Minibinder design against the Holliday junction resolvase RuvC

The target was the Holliday junction resolvase RuvC.

Target sequence: MRILGVRAAPKEASFVVFCTEKQELVCVDIIKIPLILETPEKLKFIRNNILDILREYSVAKACIRITESNSQNLNIDRLYIEGVIQEALSSSNVSSYANSRQKTICSKLGITSKEFKSIIAGEMAFKNIDTSEYDANTNEAILASLSMEDF

Starting minibinder: SYEEYEALVREAGAGSLRAAPRVVAPPEPLTDAALERIEAEYGDVVPSLYRRARRRLERGTELILVPVETDDPRFSFAPLQIFDGDRPISLV

The two are predicted to dock like this:
Amino acid sequence: MRILGVRAAPKEASFVVFCTEKQELVCVDIIKIPLILETPEKLKFIRNNILDILREYSVAKACIRITESNSQNLNIDRLYIEGVIQEALSSSNVSSYANSRQKTICSKLGITSKEFKSIIAGEMAFKNIDTSEYDANTNEAILASLSMEDF
Amino acid sequence: SYEEYEALVREAGAGSLRAAPRVVAPPEPLTDAALERIEAEYGDVVPSLYRRARRRLERGTELILVPVETDDPRFSFAPLQIFDGDRPISLV
């Protein structure tokens, strides 16, 4: 099966598609939002791109790495993008999806908070994935996707 | 057909009255050469879209290029719609 992991940022969404049969990432990319768009059109743009990705890879499960509720610096644009990705998942054929914080991801993967931080920084590999190839947002999306694999 | 894509482009734009996209030239199969030209001109704005289109072409998927025009200057960077069947993979 294919599993989507996505991590939103204020001006983009980093995503990966993990194939459980191959045990590898079959897509790693970033959806950049054109800066000229206003909020309603940004949401439509992200929604359409997410739906297209879900169809292209026949995604069965998805995980959104969401903003921590106790964040000292909440970003409104990131929250909007997280919201529309949730709506896209509910409007798709994805059979299972989750909104996950760091603690949930760490618990499902059997890693500590220190290991999580090292992995997303590219300082520690996880399973057979060389995290030094990717930025922190992409590495968060990777861990989010892997957290949806049954244990 | 041309009329089918006029309806699809209009439907894709119906959620934003300000965009109002219109088909301005006959739809045609998206070729590798056309995609290279599009990427050269617009690839910095929406690079993930063109990467998805390229991966599909490499797998033998037929994509349809639909030249469009809009009244909304915010979409002047995207004078093209790309379709996989009746579903747009492009930004408008």
């Amino acid at each position: 099966m294919r599993i989507l992991g996505v991590r939103a940022a204020p001006k983009e969404a980093s995503f990966v598609v993990f194939c459980t049969e191959k045990q590898e990432l079959v897509c790693v990319d970033i959806i950049k939002i054109p800066l000229i768009l206003e909020t309603p059109e940004k949401l439509k743009f992200i929604r359409n791109n997410i739906l297209d990705i879900l169809r292209e890879y026949s995604v069965a499960k998805a995980c959104i790495r969401i903003t921590e509720s106790n964040s000292q610096n909440l970003n409104i644009d990131r929250l909007y993008i997280e919201g529309v990705i949730q709506e896209a998942l509910s409007s798709s054929n994805v059979s299972s999806y989750a909104n996950s914080r760091q603690k949930t991801i760490c618990s499902k993967l059997g890693i500590t908070s220190k290991e999580f931080k090292s992995i997303i920084a590219g300082e520690m590999a996880f399973k057979n994935i060389d995290t030094s190839e990717y930025d922190a947002n992409t590495n968060e999306a990777i861990l989010a996707s892997l957290s949806m694999e049954d244990f | 057909s041309y009329e089918e894509y006029e309806a699809l482009v209009r439907e894709a734009g119906a959620g934003s009255l300000r965009a109002a996209p219109r088909v301005v030239a006959p739809p045609e199969p998206l070729t590798d050469a056309a995609l290279e030209r599009i990427e050269a001109e617009y690839g910095d704005v929406v690079p993930s879209l063109y990467r998805r289109a390229r991966r599909r072409l490499e797998r033998g998927t037929e994509l349809i290029l639909v030249p469009v025009e809009t009244d909304d200057p915010r979409f002047s960077f995207a004078p093209l719609q790309i379709f996989d069947g009746d579903r747009p993979i492009s930004l408008v």

All structures and outcomes described here are computed predictions, and none has been checked by experiment.

The first mutant was R52K/R87Y. Arg52, in the binder's third helix, had a hydrogen bond to the target's Asn49 and a salt bridge to its Asp52, while Arg87, in a binder loop, lay against the like-charged target Arg55. The mutant ranked far worse than the starting design, which remained the reference, or best design so far. It could not be placed reliably on RuvC. Lysine keeps the charge but lacks arginine's broad hydrogen-bonding head, a possible cause, though the tyrosine may also have mattered.

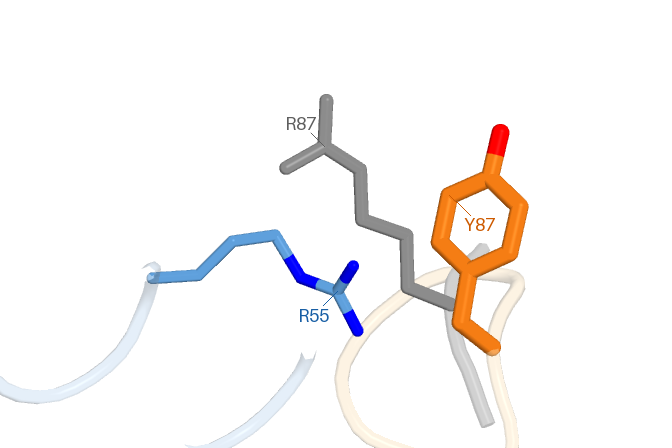
R87Y overlaid on the reference pose near target Arg55, with the old side chain in gray, the new one in orange and the target's residues in blue. Only one of the repeated predictions is pictured each time, with dashes for its possible hydrogen bonds; the text follows the consensus of the predictions, so the two can differ.

In Y2W/G13F/L49V, binder Tyr2 in the first helix and Leu49 in the third had no lasting contact with RuvC, and Gly13 only grazed target Lys44. This mutant outperformed the start by a wide margin in silico and became the reference. Trp2 stayed off the target and Phe13 still only grazed Lys44, but Val49 now rested on target Phe45, and binder Arg52 reached target Ile53. The smaller valine may have let the helix settle closer, although no replacement was tested alone.

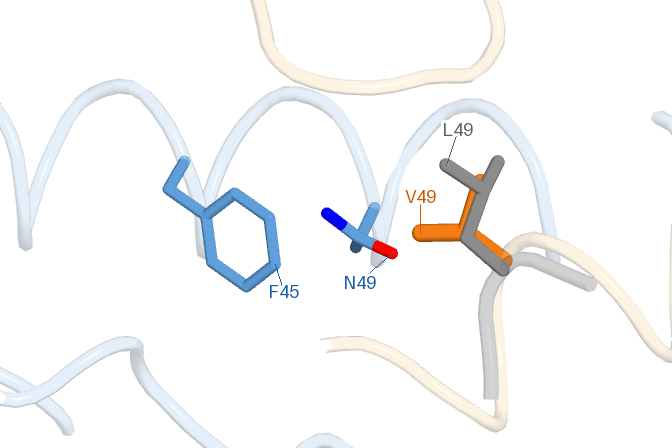
L49V with target Phe45 and Asn49.

R74A/R87A shortened two binder loop arginines. Arg74 had lain along target Glu38 and Glu41, forming salt bridges with both, and Arg87 had sat against target Arg55. The pair was predicted to weaken binding greatly, and no dependable binding mode emerged. Alanine cannot pair with glutamates, so losing Arg74 was a plausible cause, and any relief of repulsion at position 87 did not compensate.

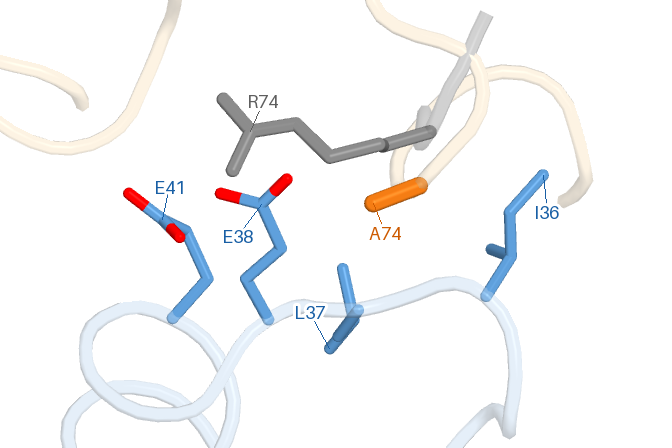
R74A overlaid on the reference pose, with target Ile36, Leu37, Glu38 and Glu41.

S48H/V92D changed Ser48 in the binder's third helix, hydrogen-bonded to target Asp29, and its C-terminal Val92, which brushed target Lys44 and Asn48. It ranked far below the reference, with an uncertain position on the target. Histidine may have been hard to fit in the serine's place, but its effect could not be separated from that of the added terminal charge.

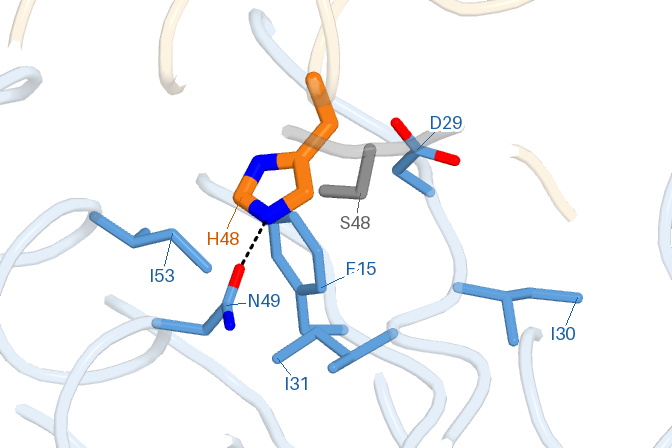
S48H among target Phe15, Asp29, Ile30, Ile31, Asn49 and Ile53.

S48Y/F77R replaced the same Asp29-bonded serine along with binder Phe77, a loop residue covering target Pro34, Ile36 and Leu37. It was predicted to destabilize the complex considerably. Tyr48 pressed against target Phe15, Asp29, Ile31 and Asn49, and binder Arg18 and Arg51 picked up contacts, but Arg77 held nothing steadily. Binder Ala12, Val45 and Arg52 also lost touch with target Lys44, Pro34 and Ile53, respectively. Leaving a hydrophobic patch uncovered, perhaps with a shift forced by the tyrosine, seemed to outweigh the gains.

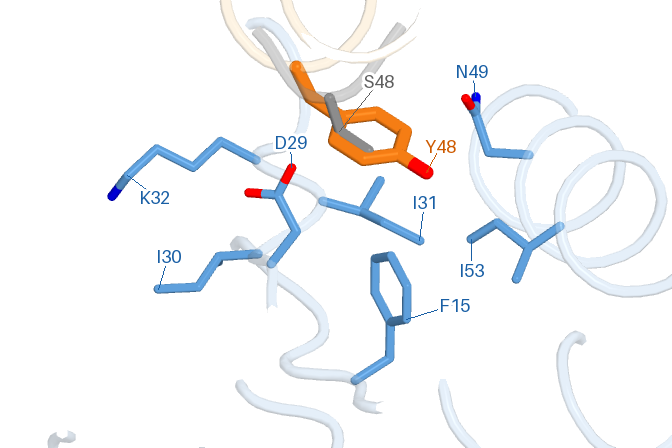
S48Y with target Phe15, Asp29, Ile30, Ile31, Lys32, Asn49 and Ile53.

G15I/P73E/V92T involved binder loop residues with only glancing contacts: Gly15 with target Glu41, Pro73 with Ile36, and Val92 with Lys44 and Asn48. The mutant underperformed badly in silico and had no trustworthy placement. Such faint contacts did not explain the result, though glycine and proline often set a loop's shape, and replacing them may have disturbed their neighbors.

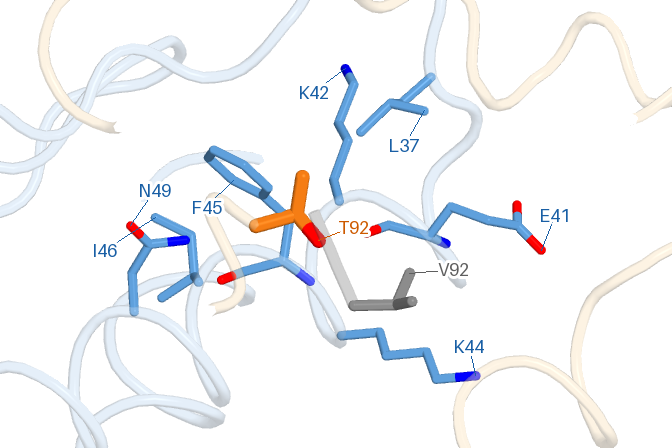
V92T overlaid on the reference pose, near target residues including Lys44 and Phe45.

In R55K/R87P, Arg55 of the binder's third helix had formed a salt bridge with target Glu56 and a hydrogen bond with Tyr57, while binder Arg87 had leaned on the target's own Arg55. Predicted binding was much weaker, and the binder's location became unclear. Lysine may have been unable to serve both partners, or proline may have bent the loop.

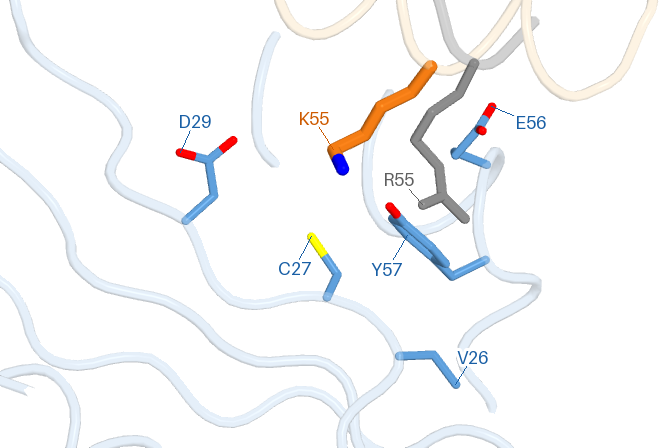
R55K overlaid on the reference pose, with target Val26, Cys27, Asp29, Glu56 and Tyr57.

E41R/E62P altered binder Glu41, in the second helix, and binder Glu62, in a loop, neither of which had a persistent contact with RuvC. It was predicted to stabilize the complex substantially and became the new reference, carrying the earlier Y2W/G13F/L49V with it. Neither new residue engaged the target. However, binder Arg52 and Arg55 now both lay against target Glu56, and Arg55 traded its hydrogen bond to Tyr57 for one to the Glu56 backbone. The benefit was presumably indirect: a more positive binder may suit this acidic surface, or proline may have stiffened the loop.

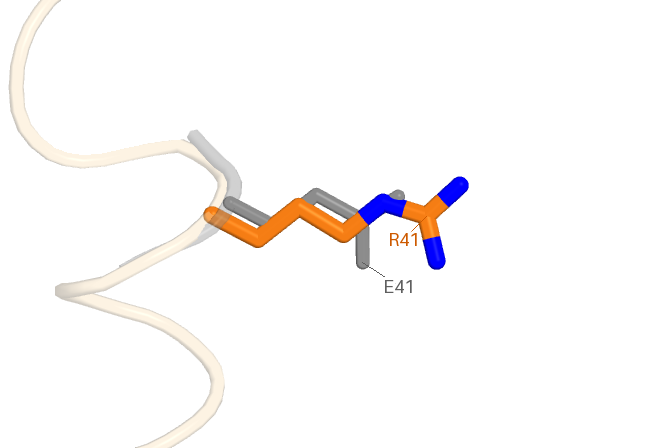
E41R on the binder, with no target residue near enough to draw.

R52K/R55Y/F75L was built on this new reference. Binder Arg52 had contacted target Asn49, Asp52, Ile53 and Glu56, binder Arg55 had held Glu56 and Tyr57, and the loop residue Phe75 had rested on target Leu37 and Glu41. The mutant ranked much worse and found no convincing pose. Tyrosine cannot form a salt bridge, and lysine and leucine offer smaller surfaces than the residues they replaced, so any of the three could have contributed.

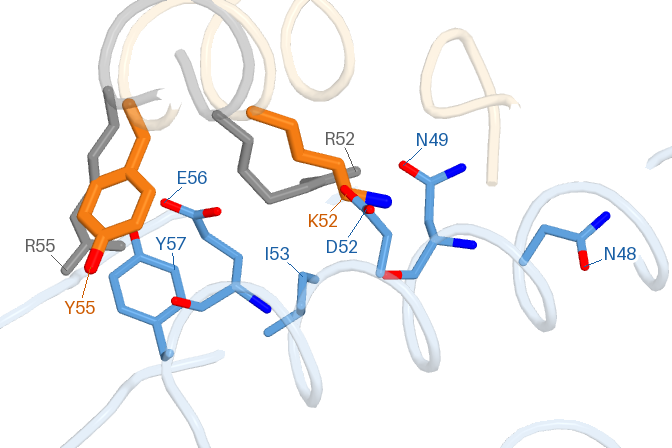
R52K and R55Y overlaid on the reference pose, with target Asn48, Asn49, Asp52, Ile53, Glu56 and Tyr57.

In F13W/R87Q/V92N, binder Phe13 had skimmed target Lys44 and binder Arg87 had adjoined target Arg55. Binder Val92 by now lay against Lys44, its backbone hydrogen-bonded to target Asn48. The replacements were predicted to weaken binding sharply. Trp13 made the same light touch, and Gln87 turned a like-charge pairing into a hydrogen bond, but Asn92 came away from RuvC and binder Arg55 lost its snug fit on Glu56. Releasing the C-terminus may have cost more than the new bond supplied.

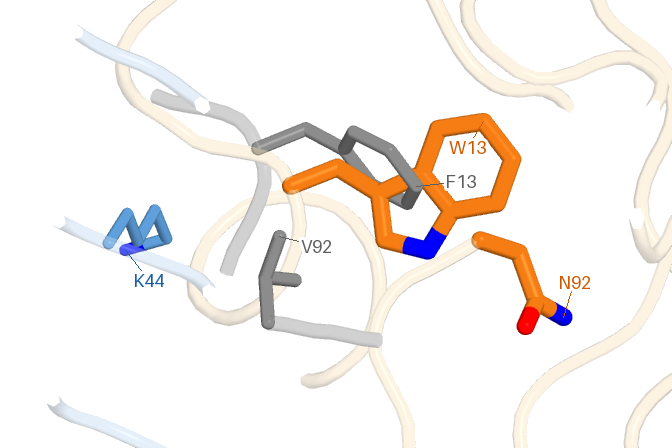
V92N and F13W near target Lys44, with the old binder overlaid on the new pose.

R52K/R55Q/L91K revisited the binder arginines that gripped target Asp52 and Glu56, and also changed Leu91, a loop residue lying on target Phe45. It fell far behind the reference in silico, without a well-defined complex. Glutamine removed a charge facing Glu56, and Lys91 brought one to a hydrophobic contact. Both looked unfavorable, and Lys52 had now appeared in three mutants that could not be placed.

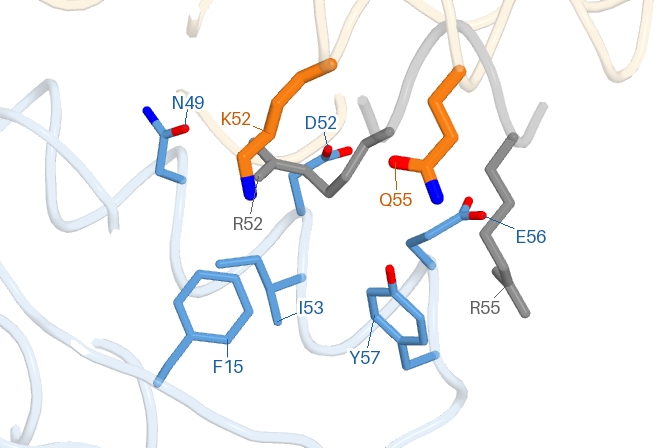
R52K and R55Q overlaid on the reference pose, with target Phe15, Asn49, Asp52, Ile53, Glu56 and Tyr57.

R55K/L91F/V92T made milder swaps at binder Arg55, on target Glu56 and Tyr57, Leu91, on Phe45, and Val92, on Lys44 and Asn48. The modelled complex was strongly destabilized. Lys55 merely brushed target Val26 and Tyr57, with no salt bridge, Phe91 scarcely reached Phe45, and Thr92 had no stable contact. Binder Ser16 also sat less closely on target Glu41. Similar charge or hydrophobicity was apparently not enough without the original shapes.

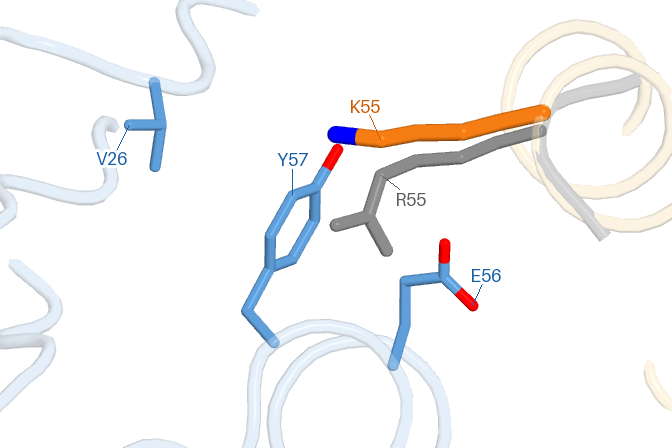
R55K with target Val26, Glu56 and Tyr57.

S16D/F77R changed two binder loop residues: Ser16, hydrogen-bonded to target Glu41 and Lys44, and Phe77, on Pro34, Ile36 and Leu37. It ranked far worse. Asp16 put a negative charge beside Glu41, and Arg77 again found no steady partner. Hydrogen bonds from binder Arg55 to the target's Glu56 backbone and from Val92 to target Asn48 disappeared too. Repulsion and lost hydrophobic cover probably added up.

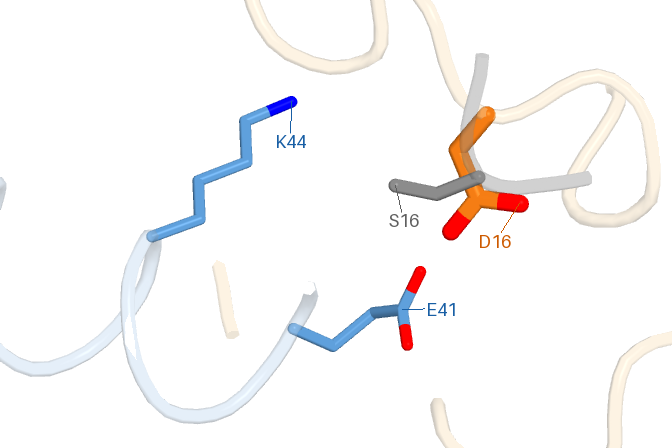
S16D with target Glu41 and Lys44.

In P47W/R52Y/I89T, binder Pro47 had sat against target Lys32 from the start of the third helix, Arg52 had spanned target Asn49, Asp52, Ile53 and Glu56, and the loop residue Ile89 had touched Asp52. A large loss of binding was predicted, and the arrangement of the two chains was unresolved. Tyrosine gave up the charge facing Asp52, while tryptophan may have crowded Lys32 or unsettled the helix.

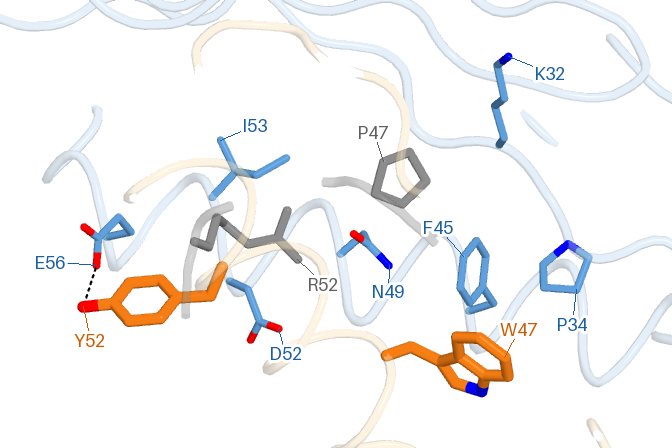
R52Y and P47W with target Lys32, Pro34, Phe45, Asn49, Asp52, Ile53 and Glu56.

A12D/L91I replaced Ala12 in the binder's first helix, whose backbone bonded to target Lys44, and binder Leu91, on target Phe45. The mutant underperformed heavily in silico. Asp12 kept the backbone bond without adding a salt bridge, and Ile91 lay on target Asn48 instead of Phe45. Binder Arg55 loosened on Glu56 and regained its bond to Tyr57, while Ser16 eased off target Glu41. Isoleucine branches closer to the backbone than leucine, which may have kept it from the aromatic ring.

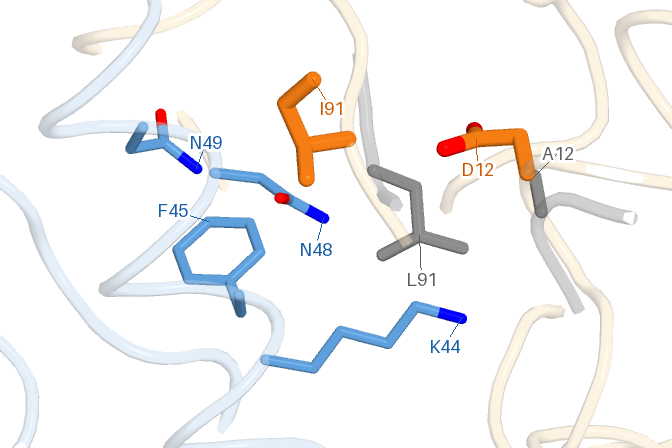
L91I and A12D with target Lys44, Phe45, Asn48 and Asn49.

S16L/D44E/L91D altered binder Ser16, bonded to target Glu41 and Lys44, Asp44 in the second helix, whose backbone bonded to target Lys32, and Leu91, on Phe45. It was predicted to destabilize the complex greatly. Leu16 touched Lys44 without hydrogen bonding, Glu44 only grazed Lys32, and Asp91 left Phe45 to bond with target Asn48. Binder Ala14 and Arg74 also let go of target Lys44 and Glu38, respectively. The new polar contact seemed a poor exchange for these losses.

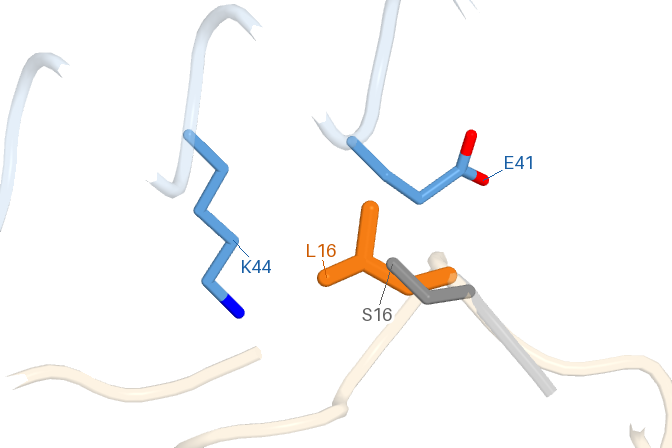
S16L with target Glu41 and Lys44.

In V46D/R55H/L91I, the binder loop residue Val46 had nestled against target Pro34 and Phe45, Arg55 had engaged Glu56 and Tyr57, and Leu91 had also covered Phe45. The mutant ranked well below the reference and could not be positioned with confidence. Aspartate is costly to bury against nonpolar groups, and histidine is short and mostly neutral, so both the hydrophobic and the charged contacts probably suffered.

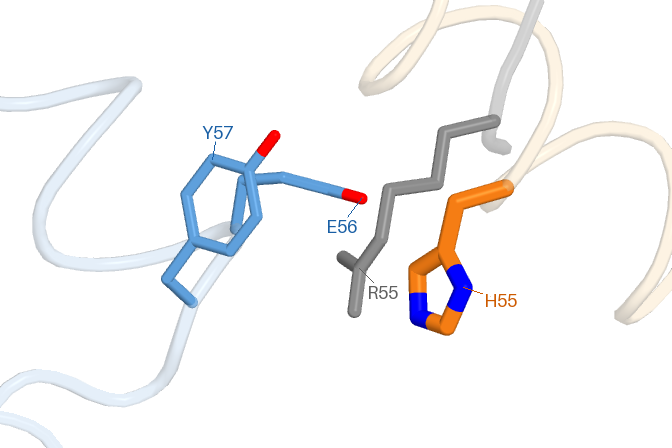
R55H overlaid on the reference pose, with target Glu56 and Tyr57.

S48E/R55L changed binder Ser48, which in this reference lightly touched target Phe15, Asp29, Ile30, Ile31 and Asn49, and binder Arg55, the partner of Glu56 and Tyr57. It was predicted to weaken binding severely, and no reliable pose was found. Glutamate would bring bulk and like charge close to Asp29, while leucine could not pair with Glu56.

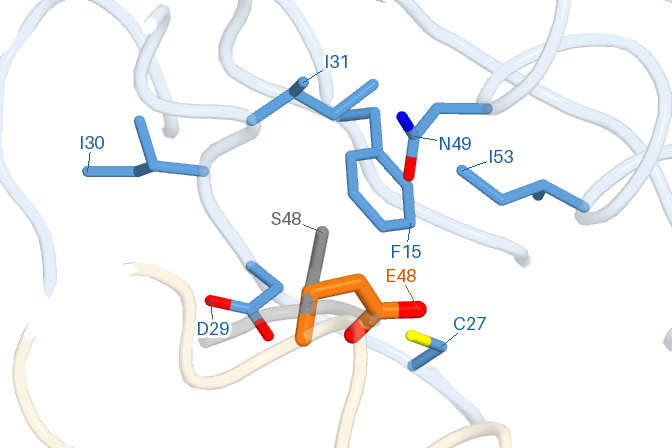
S48E with target Phe15, Cys27, Asp29, Ile30, Ile31, Asn49 and Ile53.

The best design overall was Y2W/G13F/E41R/L49V/E62P, which ranked far above the start and had a confidently predicted interface. None of its replacements was a main contact in the final model, not even Val49, so they may have worked by supporting the residues that were.

Final sequence: SWEEYEALVREAFAGSLRAAPRVVAPPEPLTDAALERIEARYGDVVPSVYRRARRRLERGTPLILVPVETDDPRFSFAPLQIFDGDRPISLV

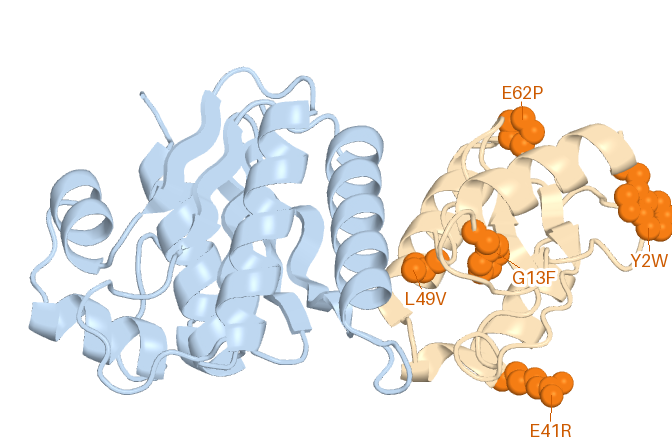
The whole final complex, with the target in pale blue, the binder in pale orange and the side chains that differ from the start as orange spheres.

Replacements always came in groups, so the preferences at single positions are inferences. The predictions favor a binder that meets RuvC's acidic residues with arginines: binder Arg51 at target Asp29, Arg52 and Arg56 at Asp52, Arg55, Arg56 and Arg59 at Glu56, and Arg74 at Glu38 and Glu41. Every mutant that changed binder position 52 or 55 ranked far worse, even with lysine.

They also favor nonpolar cover for target Pro34, Ile36, Leu37 and Phe45, supplied by binder Val45, Val46, Phe75, Phe77 and Leu91. Small serines suited binder positions 16 and 48, Val92 held the C-terminus against target Lys44 and Asn48, and the backbone at 12, 14 and 44 bonded to target Lys44 and Lys32. No mutant replacing binder Arg87 improved, despite its like-charged neighbor. The changes to avoid, on these predictions, are acidic side chains beside target Asp29 or Glu41, charges on the hydrophobic patch, bulk at binder position 48, and even similar-looking substitutes for binder Arg52, Arg55 and Leu91.